How does a small protein grip a patch of mostly short, nonpolar side chains, bordered by charges of both signs and by exposed backbone? That is the problem this site on region 4 of bacterial sigma-70 poses for a 77-residue minibinder. None of these binders has been made or tested, so every structure and outcome is a prediction.

Target: MRAITILQRCREAEQDLRRIRQRIERRREAAESVTPRINAGGGRSTAESDKIAAFVAAITELEADLRGREQARRVEVAAACVLLDCLPENESAVLHQFYIKRQKIPAIARKLGFTEGYIRKLKTMGERMLDELPQETVRGALPCWYIREYPEGGQKSNR

Starting binder: SKEVAEARYKRLYYLFLLLREEKGGKPLSKEEEKKEAVKFMEEEIPKMAEEEREMLYAHPELMEEVFEELYEKRMRR

Structure prediction before any mutation:
Amino acid sequence: MRAITILQRCREAEQDLRRIRQRIERRREAAESVTPRINAGGGRSTAESDKIAAFVAAITELEADLRGREQARRVEVAAACVLLDCLPENESAVLHQFYIKRQKIPAIARKLGFTEGYIRKLKTMGERMLDELPQETVRGALPCWYIREYPEGGQKSNR
Amino acid sequence: SKEVAEARYKRLYYLFLLLREEKGGKPLSKEEEKKEAVKFMEEEIPKMAEEEREMLYAHPELMEEVFEELYEKRMRR
């Protein structure tokens, strides 16, 4: 497990959650359009019942994915903070702003009072320092169940 | 081990800070926030029932969920 992978997952978390929520909303809208037509048409056929069951199953799976990603995000953010505590103050602050707060380089430069070039240098140095952390330190920042479910730092994907 | 216990403590500390941010905690200075986190952990973790502690011993992967529940109960008071 690489420390930078944990930080990258923190950065990606809000977009991942948004994408899952959008998929749930689209599936709910589709299910609602089928349900009114069924009621207006009277009785329900086997094909219509199978279609409704498929919508419910898909929504249920996506809701579980959403809860799983929310839980993983909390673990990942906490772990990232633990790892960043191992770094010098400036590198730690830059990586926190970039990966956890998802700020762009110009905004980080303004907030911290450094040039953009220096921020990029601090980011590169901080990432190198994270790669040099002992594996026991990196694994110790994560609960064992997370390492079991994400052994290489990949997301649990249904693709 | 001592390193594992320290890492777990740090994880819970940062989880407290994240929950405060997500749940709309009142603004606090960094020193006040640290004191609140330590106070919360010292007061709420020992209050867990024996059966909850035994469950966490057998299922340590549930620690973060239990911690979140303790936080939510505290904030509802």
């Amino acid at each position: 497990m690489r420390a930078i992978t944990i930080l990258q997952r923190c950065r990606e978390a809000e977009q991942d959650l948004r994408r899952i929520r959008q998929r749930i909303e689209r599936r709910r809208e589709a299910a609602e359009s089928v349900t009114p037509r069924i009621n207006a048409g009277g009785g329900r056929s086997t094909a219509e019942s199978d279609k409704i069951a498929a919508f419910v199953a898909a929504i249920t799976e996506l809701e579980a994915d959403l809860r799983g990603r929310e839980q993983a995000r909390r673990v990942e953010v906490a772990a990232a903070c633990v790892l960043l505590d191992c770094l010098p103050e400036n590198e730690s602050a830059v990586l926190h702003q970039f990966y956890i707060k998802r700020q762009k380089i110009p905004a980080i430069a303004r907030k911290l009072g450094f040039t953009e070039g220096y921020i990029r240098k601090l980011k590169t140095m901080g990432e190198r320092m994270l790669d040099e952390l002992p594996q026991e330190t990196v694994r110790g920042a994560l609960p064992c169940w997370y390492i079991r479910e994400y052994p290489e730092g990949g997301q649990k994907s249904n693709r | 081990s001592k390193e594992v216990a320290e890492a777990r403590y740090k994880r819970l500390y940062y989880l407290f800070l994240l929950l405060r941010e997500e749940k709309g905690g009142k603004p606090l200075s960094k020193e006040e926030e640290k004191k609140e986190a330590v106070k919360f952990m010292e007061e709420e973790i020992p209050k867990m029932a024996e059966e909850e502690r035994e469950m966490l011993y057998a299922h340590p992967e549930l620690m973060e969920e239990v911690f979140e529940e303790l936080y939510e109960k505290r904030m509802r008071r």

At the outset, the binder's first helix lays K10, Y14, L15 and L18 along the target helix spanning R74 to D85, while binder R11 reaches target residues G140 to P143. Each trial mutates the template, the best binder so far, and is compared with it. Mutations carry forward only where stated.

## Trial 1: K26P

What does K26P do in the loop after the binder's first helix?

Prediction: The variant ranks far higher and becomes the template. Neither residue holds a target contact, but the binder shifts. Its V4 and A7 meet target E136 and G140, and its K10 pairs with D85, while its R11 leaves P143 and its E22 leaves R73. Proline may act by stiffening the loop.

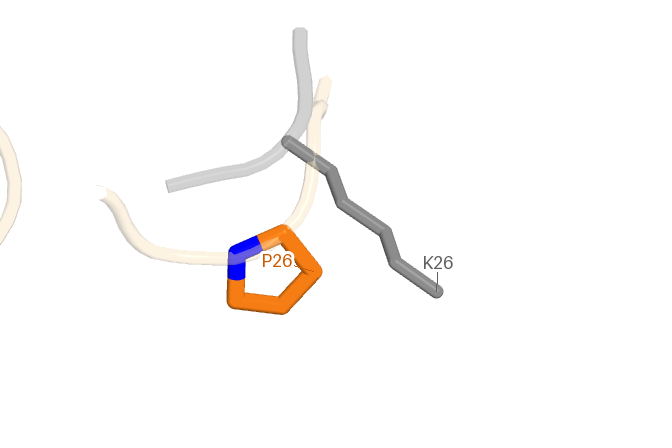
K26P, with no target residue near enough to draw; close-ups show old side chains gray, new ones orange and target residues blue. Here and below, any dashes link polar atoms that lie close in one sampled model; the text follows the consensus of the predictions, so the two can differ.

## Trial 2: R8Q

Does removing a first-helix charge with R8Q matter?

Prediction: It ranks lower. Arginine only grazes target G140, yet with glutamine the binder's V4, A7 and K10 lose their links to target E136, G140 and D85. R8 may support that arrangement indirectly.

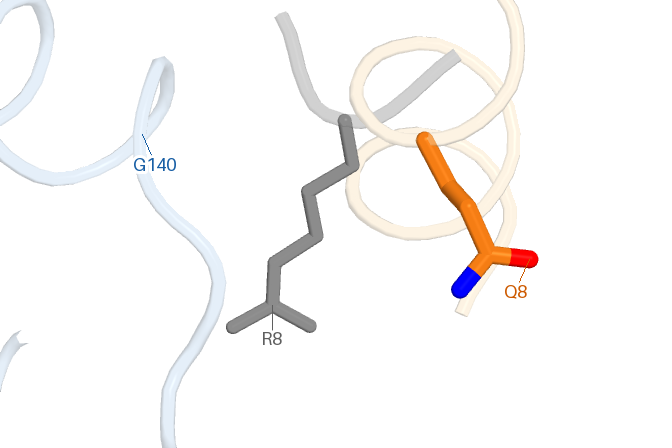
R8Q beside target G140.

## Trial 3: Y14Q

What if Y14Q replaces a ring midway along the first helix?

Prediction: The design ranks far lower. Tyrosine covers target A78, C81 and V82, whereas the glutamine variant cannot be placed reliably. A flexible, polar side chain probably suits this nonpolar patch poorly.

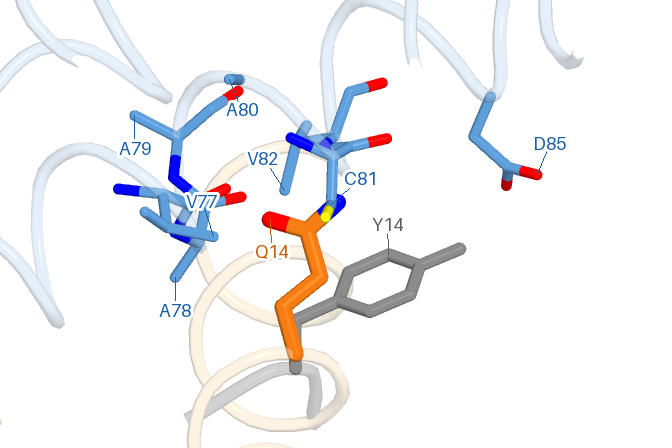
Y14Q laid onto the template's pose, near target A78, C81, V82 and D85.

## Trial 4: E64A

How does E64A fare in the binder's fourth helix?

Prediction: It ranks higher and is carried forward. Glutamate touches target Q71 and V75 and forms a salt bridge with R74; alanine keeps only Q71. The contacts do not explain the gain, though confining a glutamate may cost more than its bridge returns.

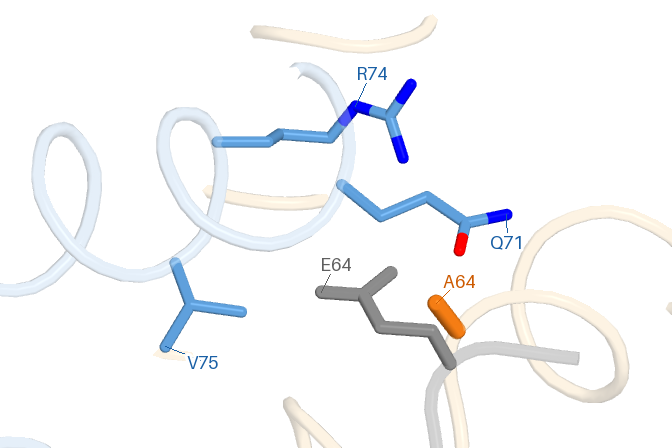
E64A with target Q71, R74 and V75.

## Trial 5: A7L and L18V

What follows when A7L enlarges one first-helix side chain and L18V shrinks another?

Prediction: The ranking barely moves. Binder L7 adds target T137 to its G140 contact, while V18 keeps target R74 and V77 but loses A78. The mutations may cancel, or each may matter little.

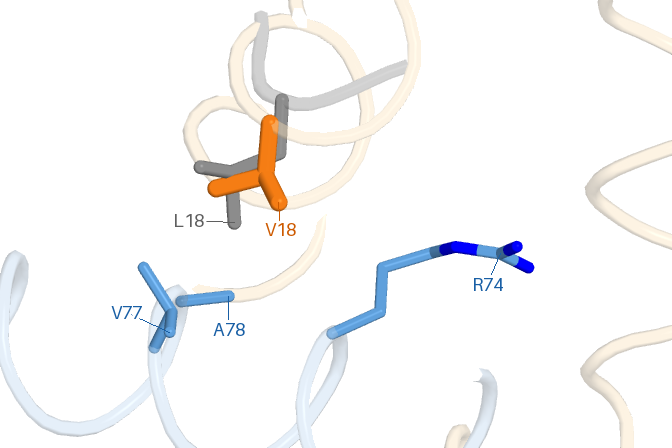
L18V with target R74, V77 and A78.

## Trial 6: L19Q and H59I

What comes of pairing L19Q in the first helix with H59I in a loop?

Prediction: The pair ranks far higher, giving a new template. Leucine rests on target R74 and histidine brushes C144, but neither replacement keeps a steady contact. Elsewhere, binder R11 gains a hydrogen bond to the G140 backbone and settles against L142, and binder V4 meets E136. These gains may explain the result, but neither mutation can be credited alone.

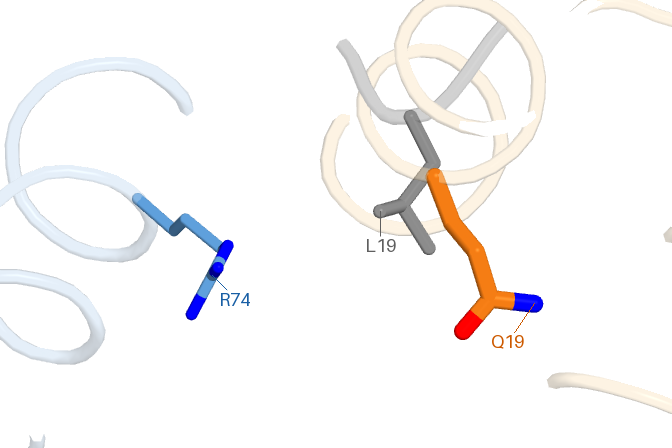
L19Q beside target R74.

## Trial 7: Y14N and L18V

How does the first helix respond to the smaller side chains of Y14N and L18V?

Prediction: This variant ranks lower. Asparagine reaches target A78 and C81 but loses tyrosine's contact with V82 and hydrogen bond to D85. Valine retains target R74 and V77, so the missing ring is the likelier cause, though it is not isolated here.

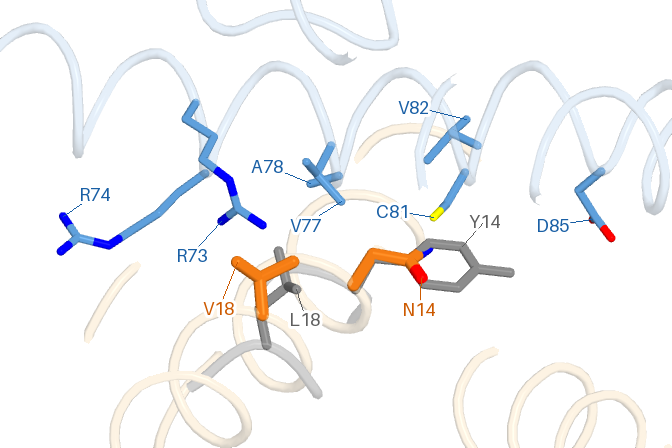
Y14N and L18V with target R74, V77, A78, C81, V82 and D85.

## Trial 8: Y14F

What happens when Y14F removes just the hydroxyl?

Prediction: The design ranks about level with the template. Phenylalanine still covers target A78, C81 and V82. The hydrogen bond to D85 seems dispensable, perhaps because binder K10 now pairs with that aspartate.

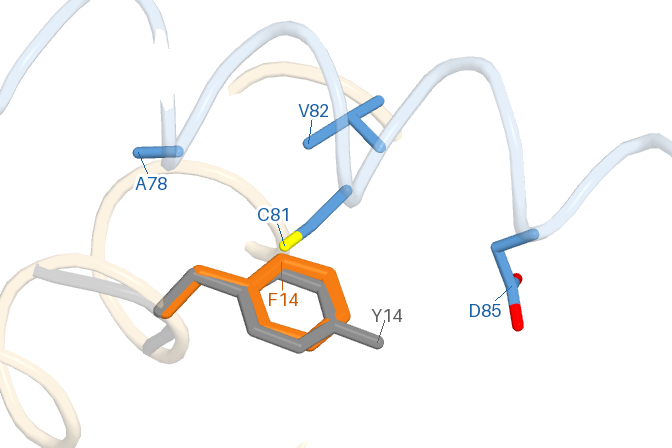
Y14F against target A78, C81, V82 and D85.

## Trial 9: R11W

What does R11W do opposite the target's loop?

Prediction: It ranks lower. Arginine hydrogen-bonds to the backbone of target G140, A141 and L142. Tryptophan keeps P143 but otherwise lies against V75, A78 and A79, bonding to the V75 backbone. Binder R8 takes over the bonds to G140 and L142, apparently without fully compensating.

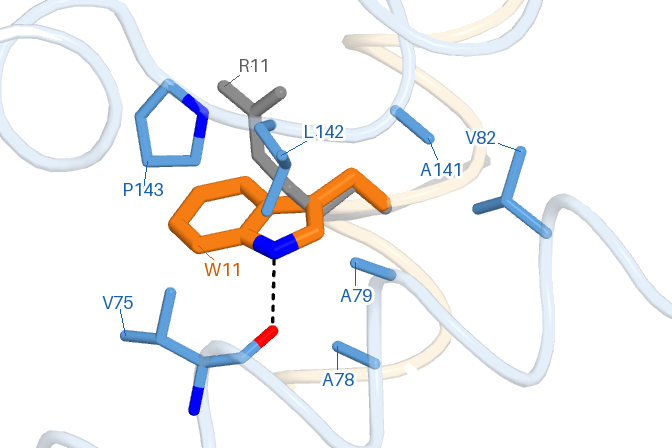
R11W among target V75, A78, A79, A141, L142 and P143.

## Trial 10: Y14H and R76K

How do Y14H and the fourth-helix mutation R76K fare together?

Prediction: There is little change in rank. Histidine preserves the contacts with target A78, C81 and V82 and the hydrogen bond to D85, suggesting that a smaller ring suffices. Lysine drops arginine's salt bridge to target E89.

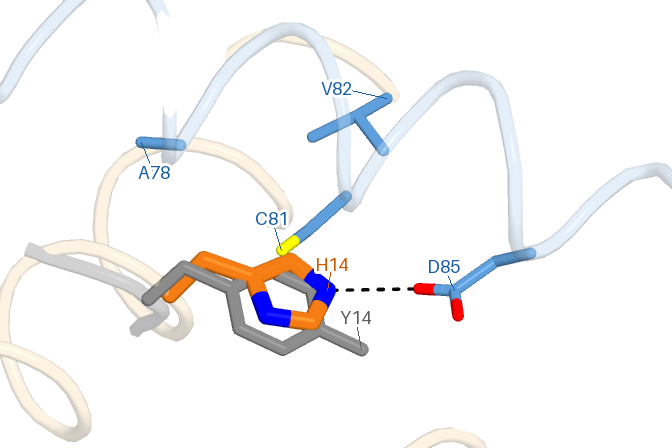
Y14H against target A78, C81, V82 and D85.

## Trial 11: L15M

Does the unbranched side chain of L15M make a difference in the first helix?

Prediction: It ranks about the same. Leucine lies against target R74 and A78, while methionine meets V75 instead, apparently an even trade of nonpolar contact.

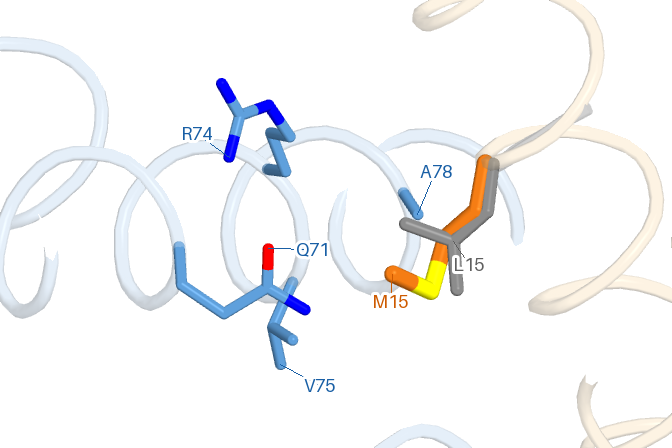
L15M with target Q71, R74, V75 and A78.

## Trial 12: L15I

What about moving the branch point with L15I?

Prediction: The rank holds roughly steady. Isoleucine keeps target A78 and lets go of R74, so exact shape seems unimportant here.

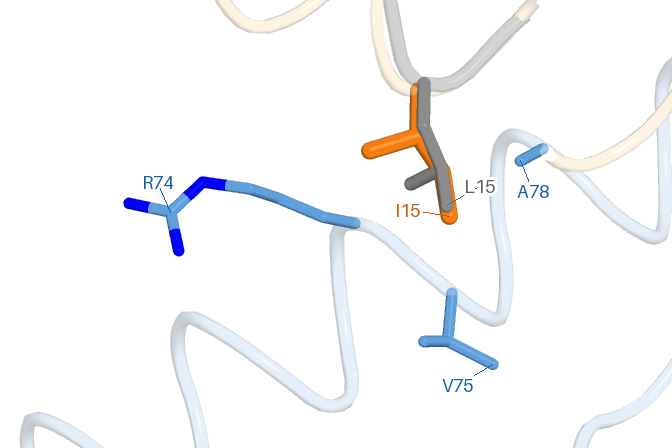
L15I with target R74, V75 and A78.

## Trial 13: K10L

What does K10L bring to the first helix, opposite target V82?

Prediction: The variant ranks lower. Lysine leans on V82, whereas leucine only skims it and D85. Lysine's longer reach and positive tip probably better suit a nonpolar spot beside an acid.

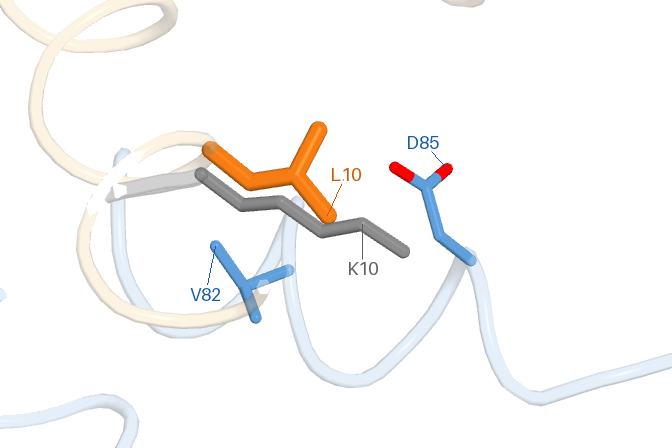
K10L near target V82 and D85.

## Trial 14: R76K

What does R76K do alone?

Prediction: The ranking is essentially unchanged. The salt bridge to target E89 disappears with nothing in its place, suggesting that this pairing near the binder's end contributes little.

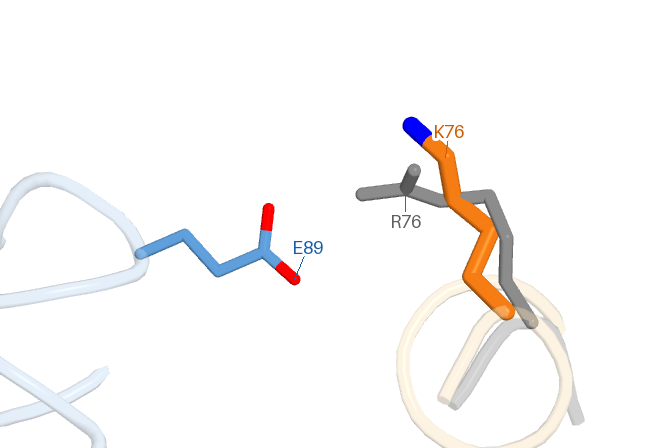
R76K near target E89.

## Trial 15: R8E and L18F

What if R8E reverses a charge while L18F adds a ring?

Prediction: Together they rank lower. Glutamate, like arginine, grazes target G140. Phenylalanine keeps target V77 but loses R74, and binder R11 loses its bond to the L142 backbone. Either mutation could be responsible.

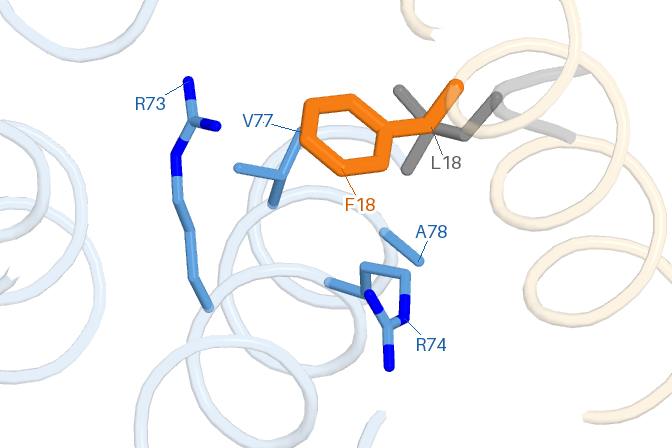
L18F with target R73, R74, V77 and A78.

## Trial 16: E22D

Does shortening a first-helix acid with E22D matter?

Prediction: The design ranks much like the template. Aspartate loses glutamate's salt bridge to target R74, which may be worth little because water competes for both charges.

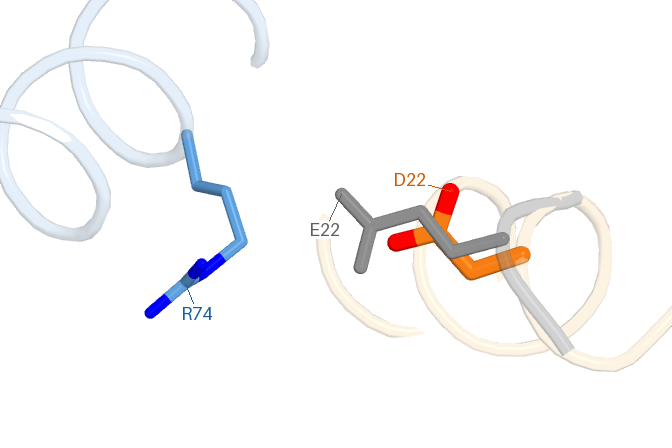
E22D near target R74.

## Trial 17: R11M

How does R11M, long but uncharged, compare?

Prediction: It ranks far lower, and no dependable binding arrangement emerges. Methionine cannot donate arginine's hydrogen bonds to the target backbone from G140 to L142, nor offer a broad, flat surface instead, which may explain the drop.

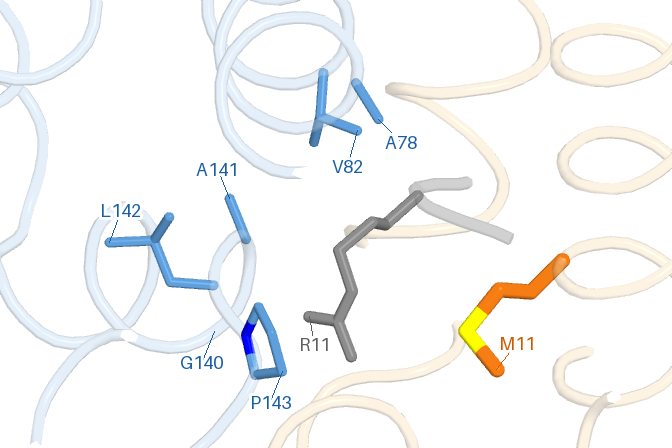
R11M laid onto the template's pose, near target G140, A141, L142 and P143.

## Trial 18: R11Y and E51K

What results from R11Y together with E51K in the third helix?

Prediction: The pair ranks about even with the template. Tyrosine gives up the backbone bonds but nestles against target V75, A78, A141 and P143, while binder R8 bonds to G140 and L142. Binder position 51 loses a faint contact with C144. The ring and R8 may share R11's job, though the effect of E51K cannot be separated.

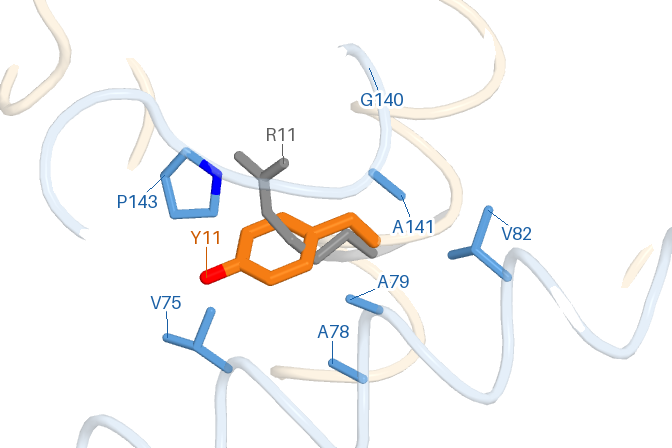
R11Y among target V75, A78, G140, A141 and P143.

## Trial 19: R11E and L15F

How do the acid of R11E and the ring of L15F fare together?

Prediction: They rank far lower, leaving the binder's placement uncertain. Glutamate probably repels the target backbone carbonyls that arginine engages. Phenylalanine may also crowd leucine's spot by target R74 and A78, but its share is unknown.

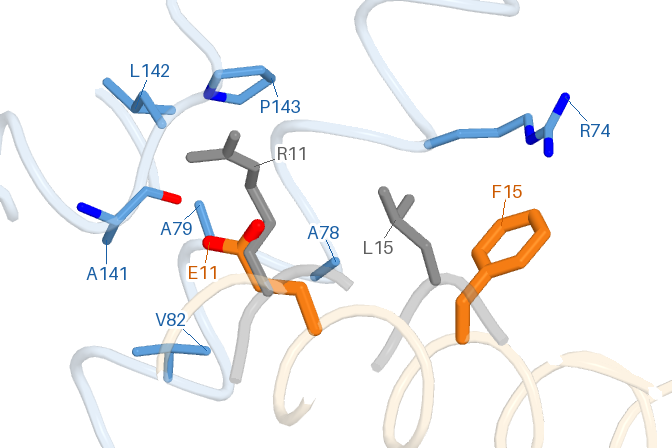
R11E and L15F with target R74, A78, A141, L142 and P143.

## What does this target want from a binder?

The best design is the template from trial 6, which carries L19Q, K26P, H59I and E64A. It ranks far higher than the start, and its interface is predicted with confidence.

Final binder: SKEVAEARYKRLYYLFLLQREEKGGPPLSKEEEKKEAVKFMEEEIPKMAEEEREMLYAIPELMAEVFEELYEKRMRR

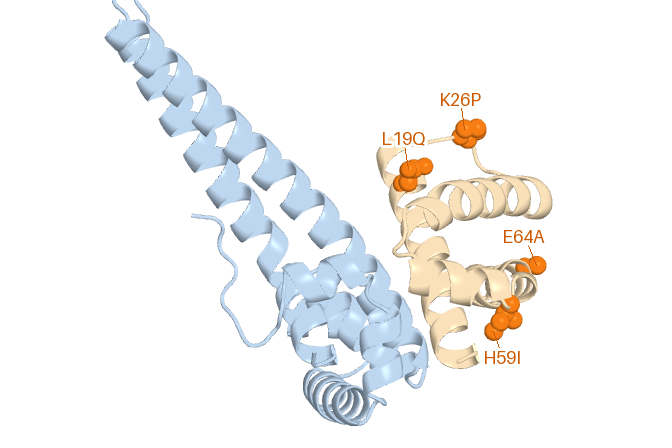
The final complex, with the target pale blue, the binder pale orange and side chains that differ from the start as orange spheres.

The predictions favor a helix anchored at binder positions 11 and 14. Position 11 suits arginine, which hydrogen-bonds to the target backbone from G140 to L142, although tyrosine holds level alongside E51K. Position 14 calls for a ring over target A78, C81 and V82: tyrosine, phenylalanine or histidine. Around these anchors, the predictions favor keeping binder R8 and K10, with medium-sized nonpolar side chains at 15 and 18.

They disfavor amides at 14, methionine, tryptophan and probably glutamate at 11, leucine at 10 and glutamine at 8. The salt bridges from binder E22 and R76 each appear expendable. The predicted gains in binding all come from mutations outside the anchors, to residues with little or no target contact, so loops and edges deserve attention once the anchors are in place.